Target, a YopX protein domain-containing protein: MTVEDLVGSYSVQGSNQEEDNSISYHGILTLSLDENNRIIAQWIIGDQLQNGTGFYKDQILVINFNYEGEDQKIYKGVAVYRCISKDQLDGFWSEKHGNTLYLGIEYCERIDRTEFLH

Starting antibody Fv, VH and VL: VH: EVQLVQSGAEVKKPGESLKISCKGSGYLLQYAILGWVRQMPGKGLEWMGDIYMYTSIATYSEKFKVQVTISADKSISTAYLQWSSLKASDTAMYYCARGKVLSPQGGGFVLAYWGQGTLVTVSS VL: DIVMTQTPLSLSVTPGQPASISCRSSQSLLGSDGDNYLHWYLQKPGQSPQLLIYKASNRFSGVPDRFSGSGSGTDFTLKISRVEAEDVGVYYCSQRIKIPTTFGQGTKVEIK

Residues are numbered sequentially along each chain, not by an antibody scheme, and those without a VH or VL label belong to the target. All structures and binding outcomes here were computed, and none was measured experimentally.

The site combined strands bearing His26, Ile28, Ile44, Gln50, Tyr67 and Trp93 with loops bearing Gln17, Asp47 and Glu70. In the starting model, CDR-H1 lay against Ile44 and Asp47, CDR-H2 covered His26 and Ile28, and CDR-H3 reached Gln50, Tyr67 and Trp93. VL made only limited contact.

The first replacement, VH glycine 106 to histidine in CDR-H3, had a large positive predicted effect. Glycine had only grazed the target, whereas histidine packed against Tyr25, Ile45 and Trp93, hydrogen-bonded to Gln48 and Gln50, and made a backbone hydrogen bond to Asn16. It probably filled a vacant, partly polar pocket, and it was carried forward.

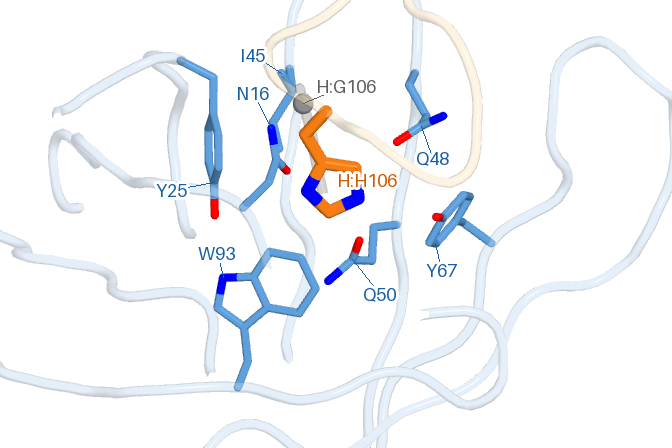
VH glycine 106 (gray) to histidine (orange), with target residues including Tyr25, Ile45, Gln50 and Trp93 in blue. These views use one predicted model apiece and draw its polar contacts as dashes; some don't hold up in repeat predictions, and the text doesn't count them.

Changing VH arginine 98 to tyrosine, at the base of CDR-H3, was computed to be strongly unfavorable. Tyrosine hydrogen-bonded to Asp47, which arginine had hardly touched, but the pose shifted and VH Leu28 and VH Val101 lost contacts with that same aspartate. The new bond apparently did not repay the disturbance.

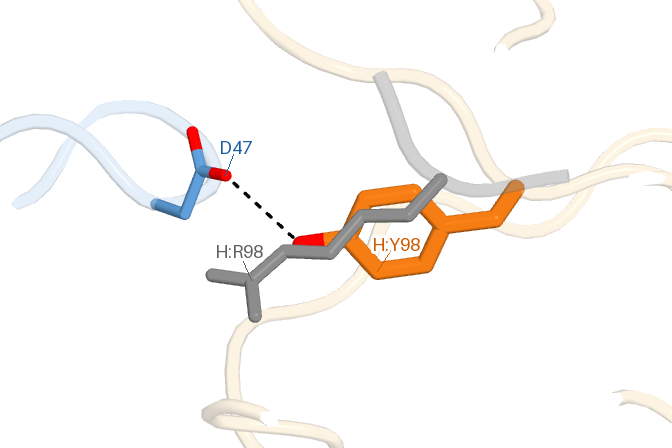
VH arginine 98 to tyrosine, beside target Asp47.

For VH glutamine 105 to isoleucine in CDR-H3, the predicted effect was strongly negative. Hydrogen bonds to Asn16 and Glu18 gave way to packing against Phe65, Tyr67, Trp93 and Glu95. This suggested that a polar link to the target loop mattered more here than added hydrophobic contact.

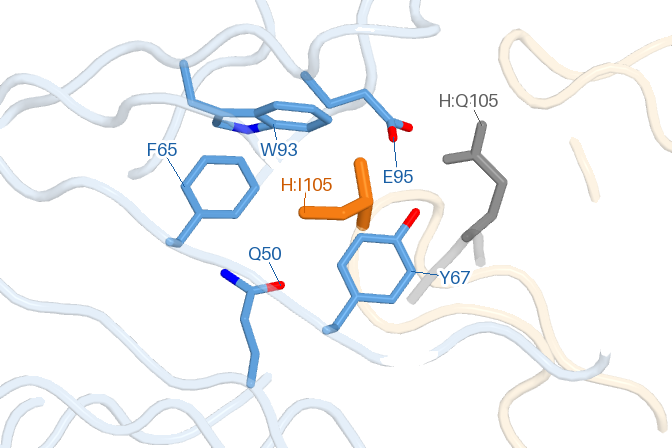
VH glutamine 105 to isoleucine near target Phe65, Tyr67 and Trp93, with the old binder overlaid on the new pose.

VH glycine 108 to arginine was computed to be favorable. This CDR-H3 position had lacked a steady partner, and the long, positive side chain now formed a salt bridge with Glu18, a likely source of the gain. The variant, which also carried VH His106, became the best design so far.

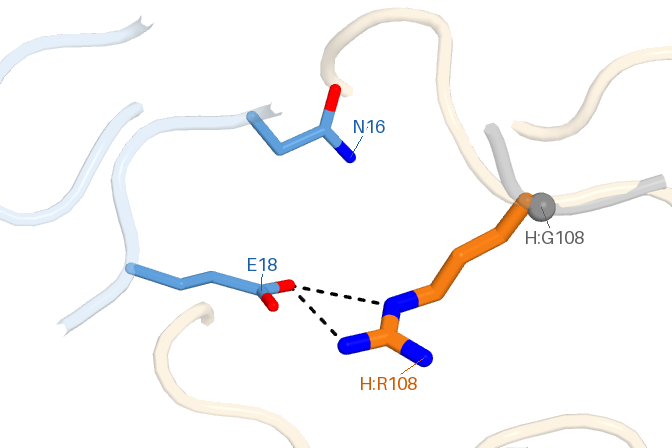
VH glycine 108 to arginine, with target Asn16 and Glu18.

Next door, VH glycine 107 to tyrosine had a large negative predicted effect. The ring lay against Asn16, Ser24 and Tyr25 and hydrogen-bonded to Glu18, but glycine's backbone bond to Asn16 was gone. Glycine can adopt backbone angles that strain other residues, and the loop may have needed that freedom.

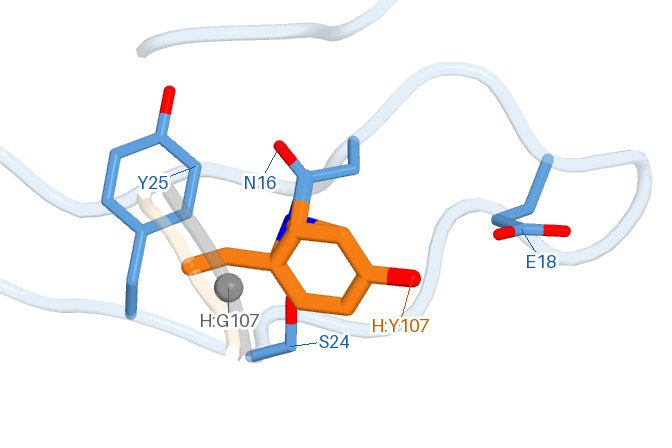
VH glycine 107 to tyrosine, among target Asn16, Glu18, Ser24 and Tyr25.

The next variant combined VH threonine 55 to glutamate, VH glycine 99 to leucine, VH serine 103 to proline and VH histidine 106 to arginine, and its predicted effect was positive. VH Arg106 kept much of histidine's packing and the Gln50 bond, while adding contact with Trp43 and a salt bridge to target Glu106. VH Pro103 gave up serine's hydrogen bonds to Glu70 and rested against Tyr67 and Tyr75. The other two positions stayed marginal to the interface. No replacement could be credited alone, and all four entered the best design so far.

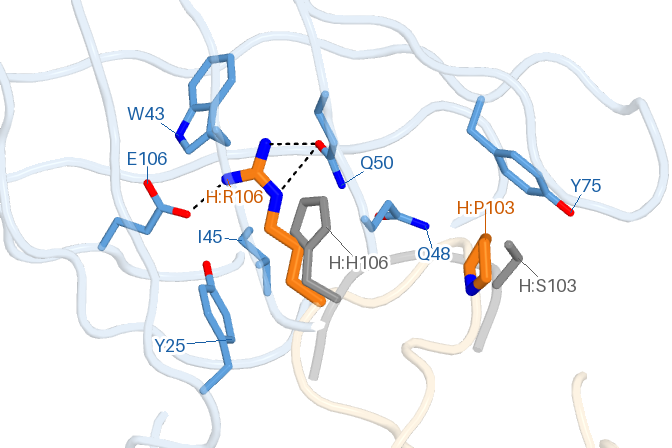
VH histidine 106 to arginine and VH serine 103 to proline, with target Trp43, Gln50, Tyr75 and Glu106.

The predicted effect of VH lysine 100 to methionine in CDR-H3 was neutral. Methionine still lay against Asp47 and Glu70 but could not form lysine's salt bridges with them. Those charge pairs seemed to add little net benefit, and lysine stayed.

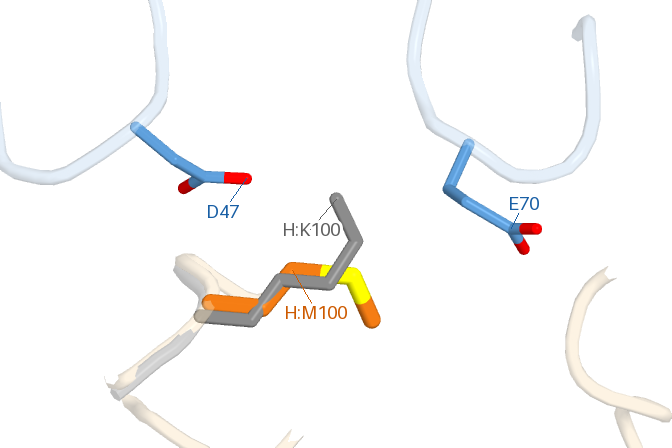
VH lysine 100 to methionine, beside target Asp47 and Glu70.

Shortening VH glutamine 105 to serine was computed to be unfavorable. In the best design so far, glutamine packed against Asn16 and Gln17 and hydrogen-bonded to the Gln17 backbone. Serine only brushed Asn16 and Tyr67, so polarity without reach appeared insufficient.

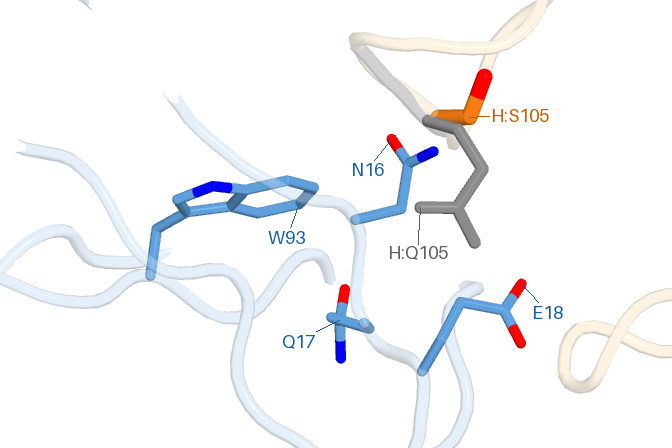
VH glutamine 105 to serine, with target Asn16, Gln17 and Glu18.

With VH proline 104 to tyrosine in CDR-H3, the predicted effect was strongly negative. Tyrosine kept contact with Tyr75 and His97 and gained a backbone bond to Tyr67, but lost Glu95. Its neighbors VH Pro103 and VH Gln105 also lost packing against Tyr67 and Gln17, respectively. Proline's rigid ring may have held this stretch in shape.

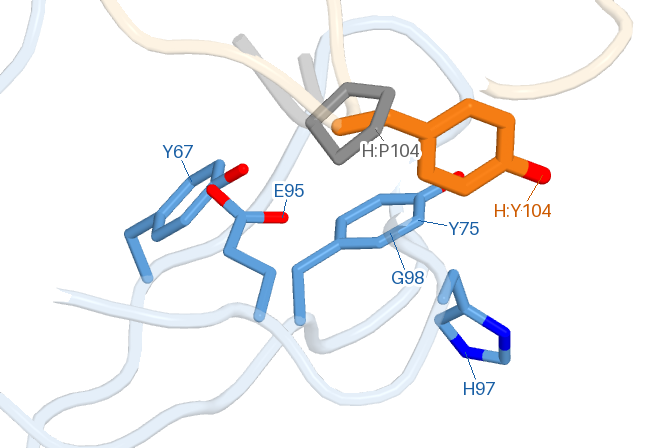
VH proline 104 to tyrosine, near target Tyr67, Tyr75, Glu95 and His97.

Together, VH tyrosine 31 to phenylalanine, VH tyrosine 54 to phenylalanine, VH proline 103 to glycine and VH arginine 106 to histidine were computed to be strongly unfavorable. The phenylalanines, in CDR-H1 and CDR-H2, stayed on Ile28 and also reached Phe116. Glycine traded proline's packing for a backbone bond to Glu70, and histidine lacked the Trp43 contact and the salt bridge to target Glu106. The CDR-H3 losses were a plausible cause, though the variant did not isolate them.

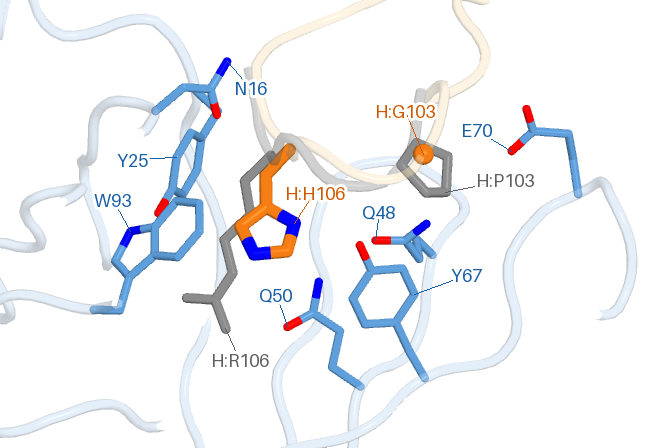
VH arginine 106 to histidine and VH proline 103 to glycine, with target Tyr25, Gln50, Tyr67 and Glu70.

A variant carrying VH leucine 28 to glutamate, VH tyrosine 52 to glutamine, VH arginine 106 to tyrosine and VH glycine 107 to methionine had a large negative predicted effect. Its placement on the target was too uncertain for new contacts to be read. Putting a negative charge where leucine had touched Ile44, Asp47 and Leu117 might have hurt, as might losing the glycine beside Asn16, but the cause remained open.

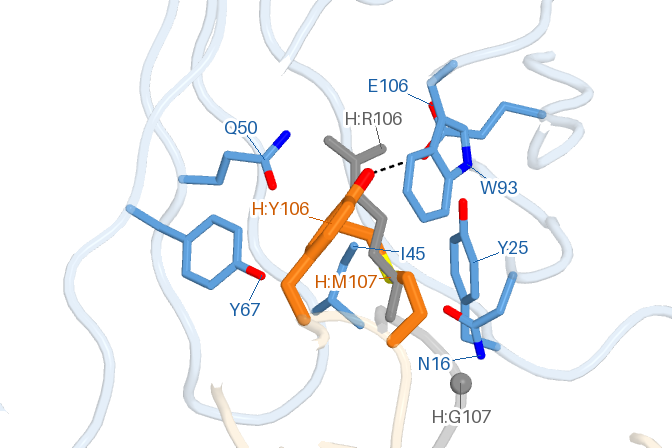
VH arginine 106 to tyrosine and VH glycine 107 to methionine, with target Asn16, Tyr25, Trp93 and Glu106.

Combining VH tyrosine 27 to phenylalanine, VH leucine 28 to isoleucine, VH proline 103 to alanine and VH glutamine 105 to asparagine was computed to be unfavorable. In CDR-H1, VH Phe27 remained peripheral, while isoleucine lost leucine's packing and merely skimmed Leu117. Alanine gained a backbone bond to Glu70 but let go of Tyr67, and the shorter asparagine no longer reached Gln17. Several modest losses may have added up.

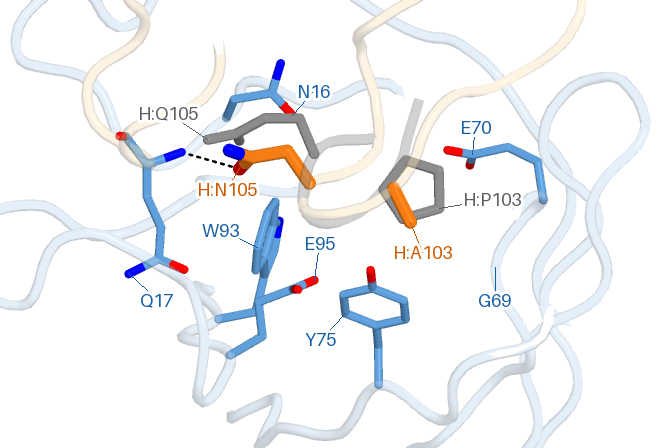
VH glutamine 105 to asparagine and VH proline 103 to alanine, with target Asn16, Gln17, Glu70 and Tyr75.

In CDR-H2, VH isoleucine 57 to threonine left predicted binding about the same. Packing against His26 faded, while VH Tyr31 and VH Tyr54 picked up contacts near the target's C-terminus. The replacement was not kept.

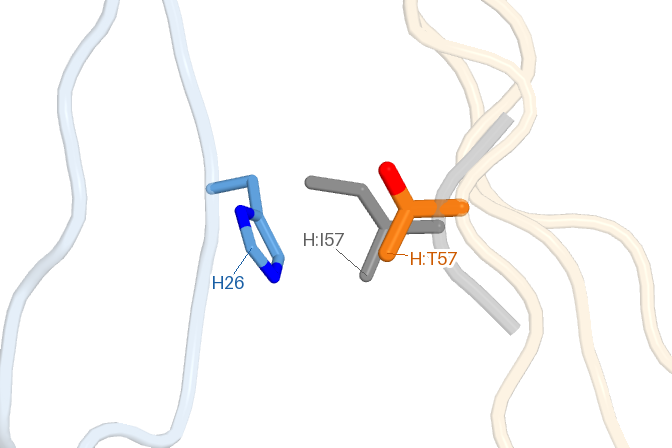
VH isoleucine 57 to threonine, beside target His26.

VH glycine 107 to leucine was computed to be strongly unfavorable. Leucine preserved the backbone bond to Asn16 and added packing there, so its own contacts did not explain the result. Elsewhere, VH Pro104 lost Glu95 and VL Ser32 lost contacts with Glu18 and Tyr102, hinting that a side chain here disturbed the surrounding fit.

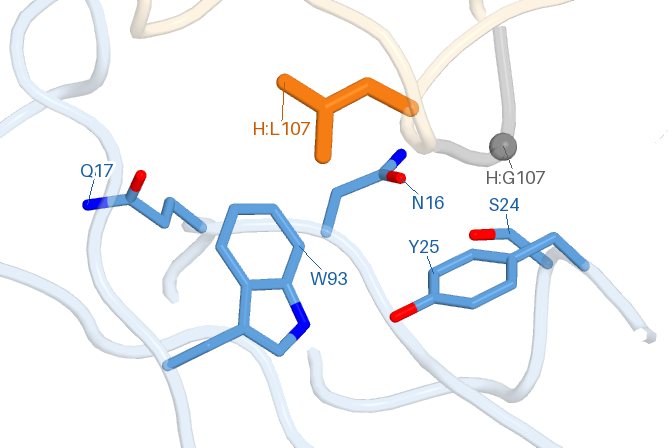
VH glycine 107 to leucine, among target Asn16, Gln17, Ser24 and Tyr25.

Changing VH isoleucine 57 to serine was computed to be neutral. Serine had no steady contact with the target, which suggested, as threonine had, that isoleucine's packing against His26 was dispensable. The best design so far was unchanged.

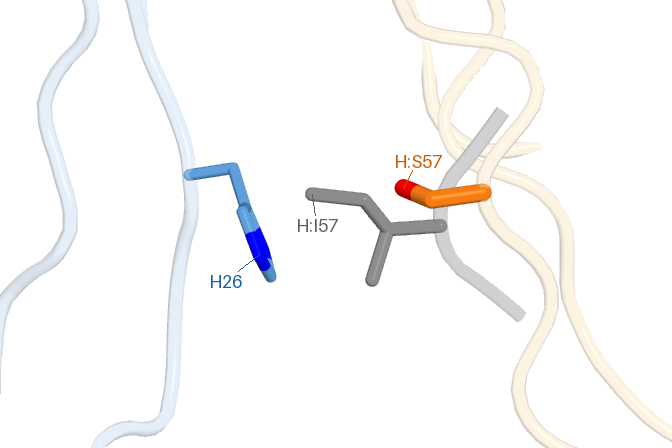
VH isoleucine 57 to serine, with target His26.

For VH glutamine 105 to tyrosine, VH arginine 106 to tyrosine, VH glycine 107 to asparagine and VL glycine 31 to histidine, the joint predicted effect was strongly negative. New hydrogen bonds joined VH Tyr105 to the Asn99 backbone, VH Asn107 to Asn16, Glu18 and Ser24, and VL His31 in CDR-L1 to Glu18. VH Tyr106 occupied the pocket without a salt bridge. The added bonds apparently could not make up for losing that charge pair, the Gln17 bond and the flexible VH glycine, whose separate costs were unknown.

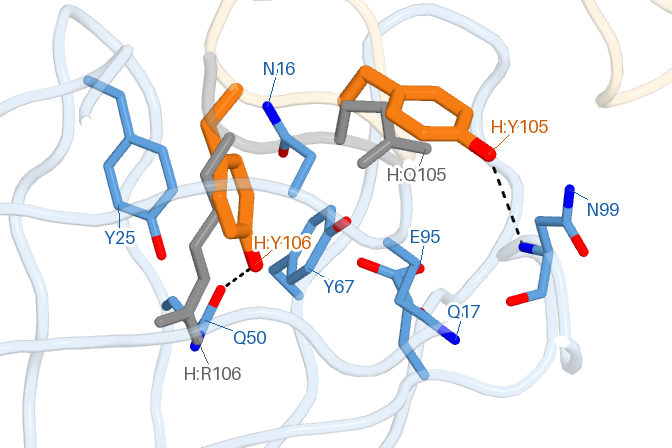
VH arginine 106 to tyrosine and VH glutamine 105 to tyrosine, with target Gln17, Tyr25, Gln50 and Asn99.

On its own, VH arginine 106 to phenylalanine had a negative predicted effect. The ring packed against Tyr25, Ile45, Gln50, Tyr67 and Trp93, but offered neither a hydrogen bond to Gln50 nor a charge for target Glu106. The pocket seemed to reward polar groups as well as bulk.

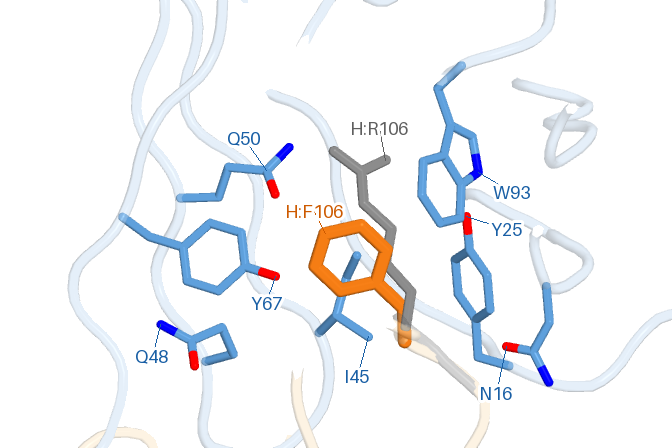
VH arginine 106 to phenylalanine, among target Tyr25, Ile45, Gln50, Tyr67 and Trp93.

The best design overall carried VH Glu55, VH Leu99, VH Pro103, VH Arg106 and VH Arg108, with VL unchanged. It was computed to be far more favorable than the start, and its interface was modelled with confidence.

Its sequence: VH: EVQLVQSGAEVKKPGESLKISCKGSGYLLQYAILGWVRQMPGKGLEWMGDIYMYESIATYSEKFKVQVTISADKSISTAYLQWSSLKASDTAMYYCARLKVLPPQRGRFVLAYWGQGTLVTVSS VL: DIVMTQTPLSLSVTPGQPASISCRSSQSLLGSDGDNYLHWYLQKPGQSPQLLIYKASNRFSGVPDRFSGSGSGTDFTLKISRVEAEDVGVYYCSQRIKIPTTFGQGTKVEIK

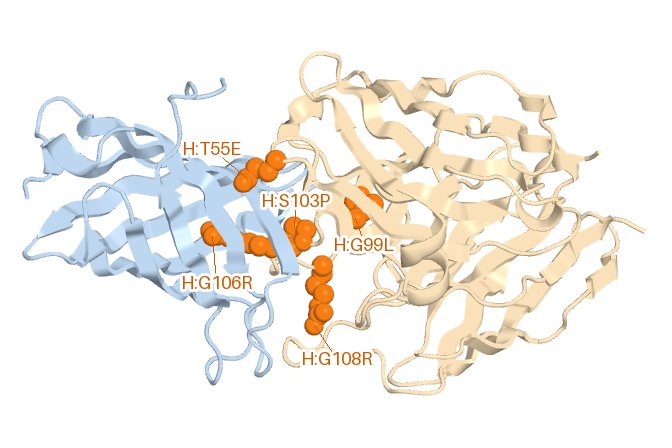
The final complex, with the target in pale blue, the binder in pale orange and side chains that differ from the start as orange spheres.

The predictions favored an interface carried mainly by CDR-H3. At VH position 106, they preferred a large side chain able both to pack against Tyr25, Ile45 and Trp93 and to hydrogen-bond to Gln50, with arginine also pairing with target Glu106. They favored arginine at VH position 108 for Glu18, glutamine's length and polarity at VH position 105 for Asn16 and Gln17, glycine at VH position 107 and proline at VH position 104. Support for VH Pro103 against Tyr67 and Tyr75, and for VH Leu28 against Ile44, came only from combined replacements. VH position 57 tolerated smaller polar residues, and VH position 100 did not need its charge.

The replacements to avoid, by these predictions, were added bulk at VH position 107, tyrosine at VH positions 98 and 104, a shorter or hydrophobic residue at VH position 105, and a purely nonpolar ring at VH position 106. Extra contacts tended not to help when they came at the expense of the loop's existing fit.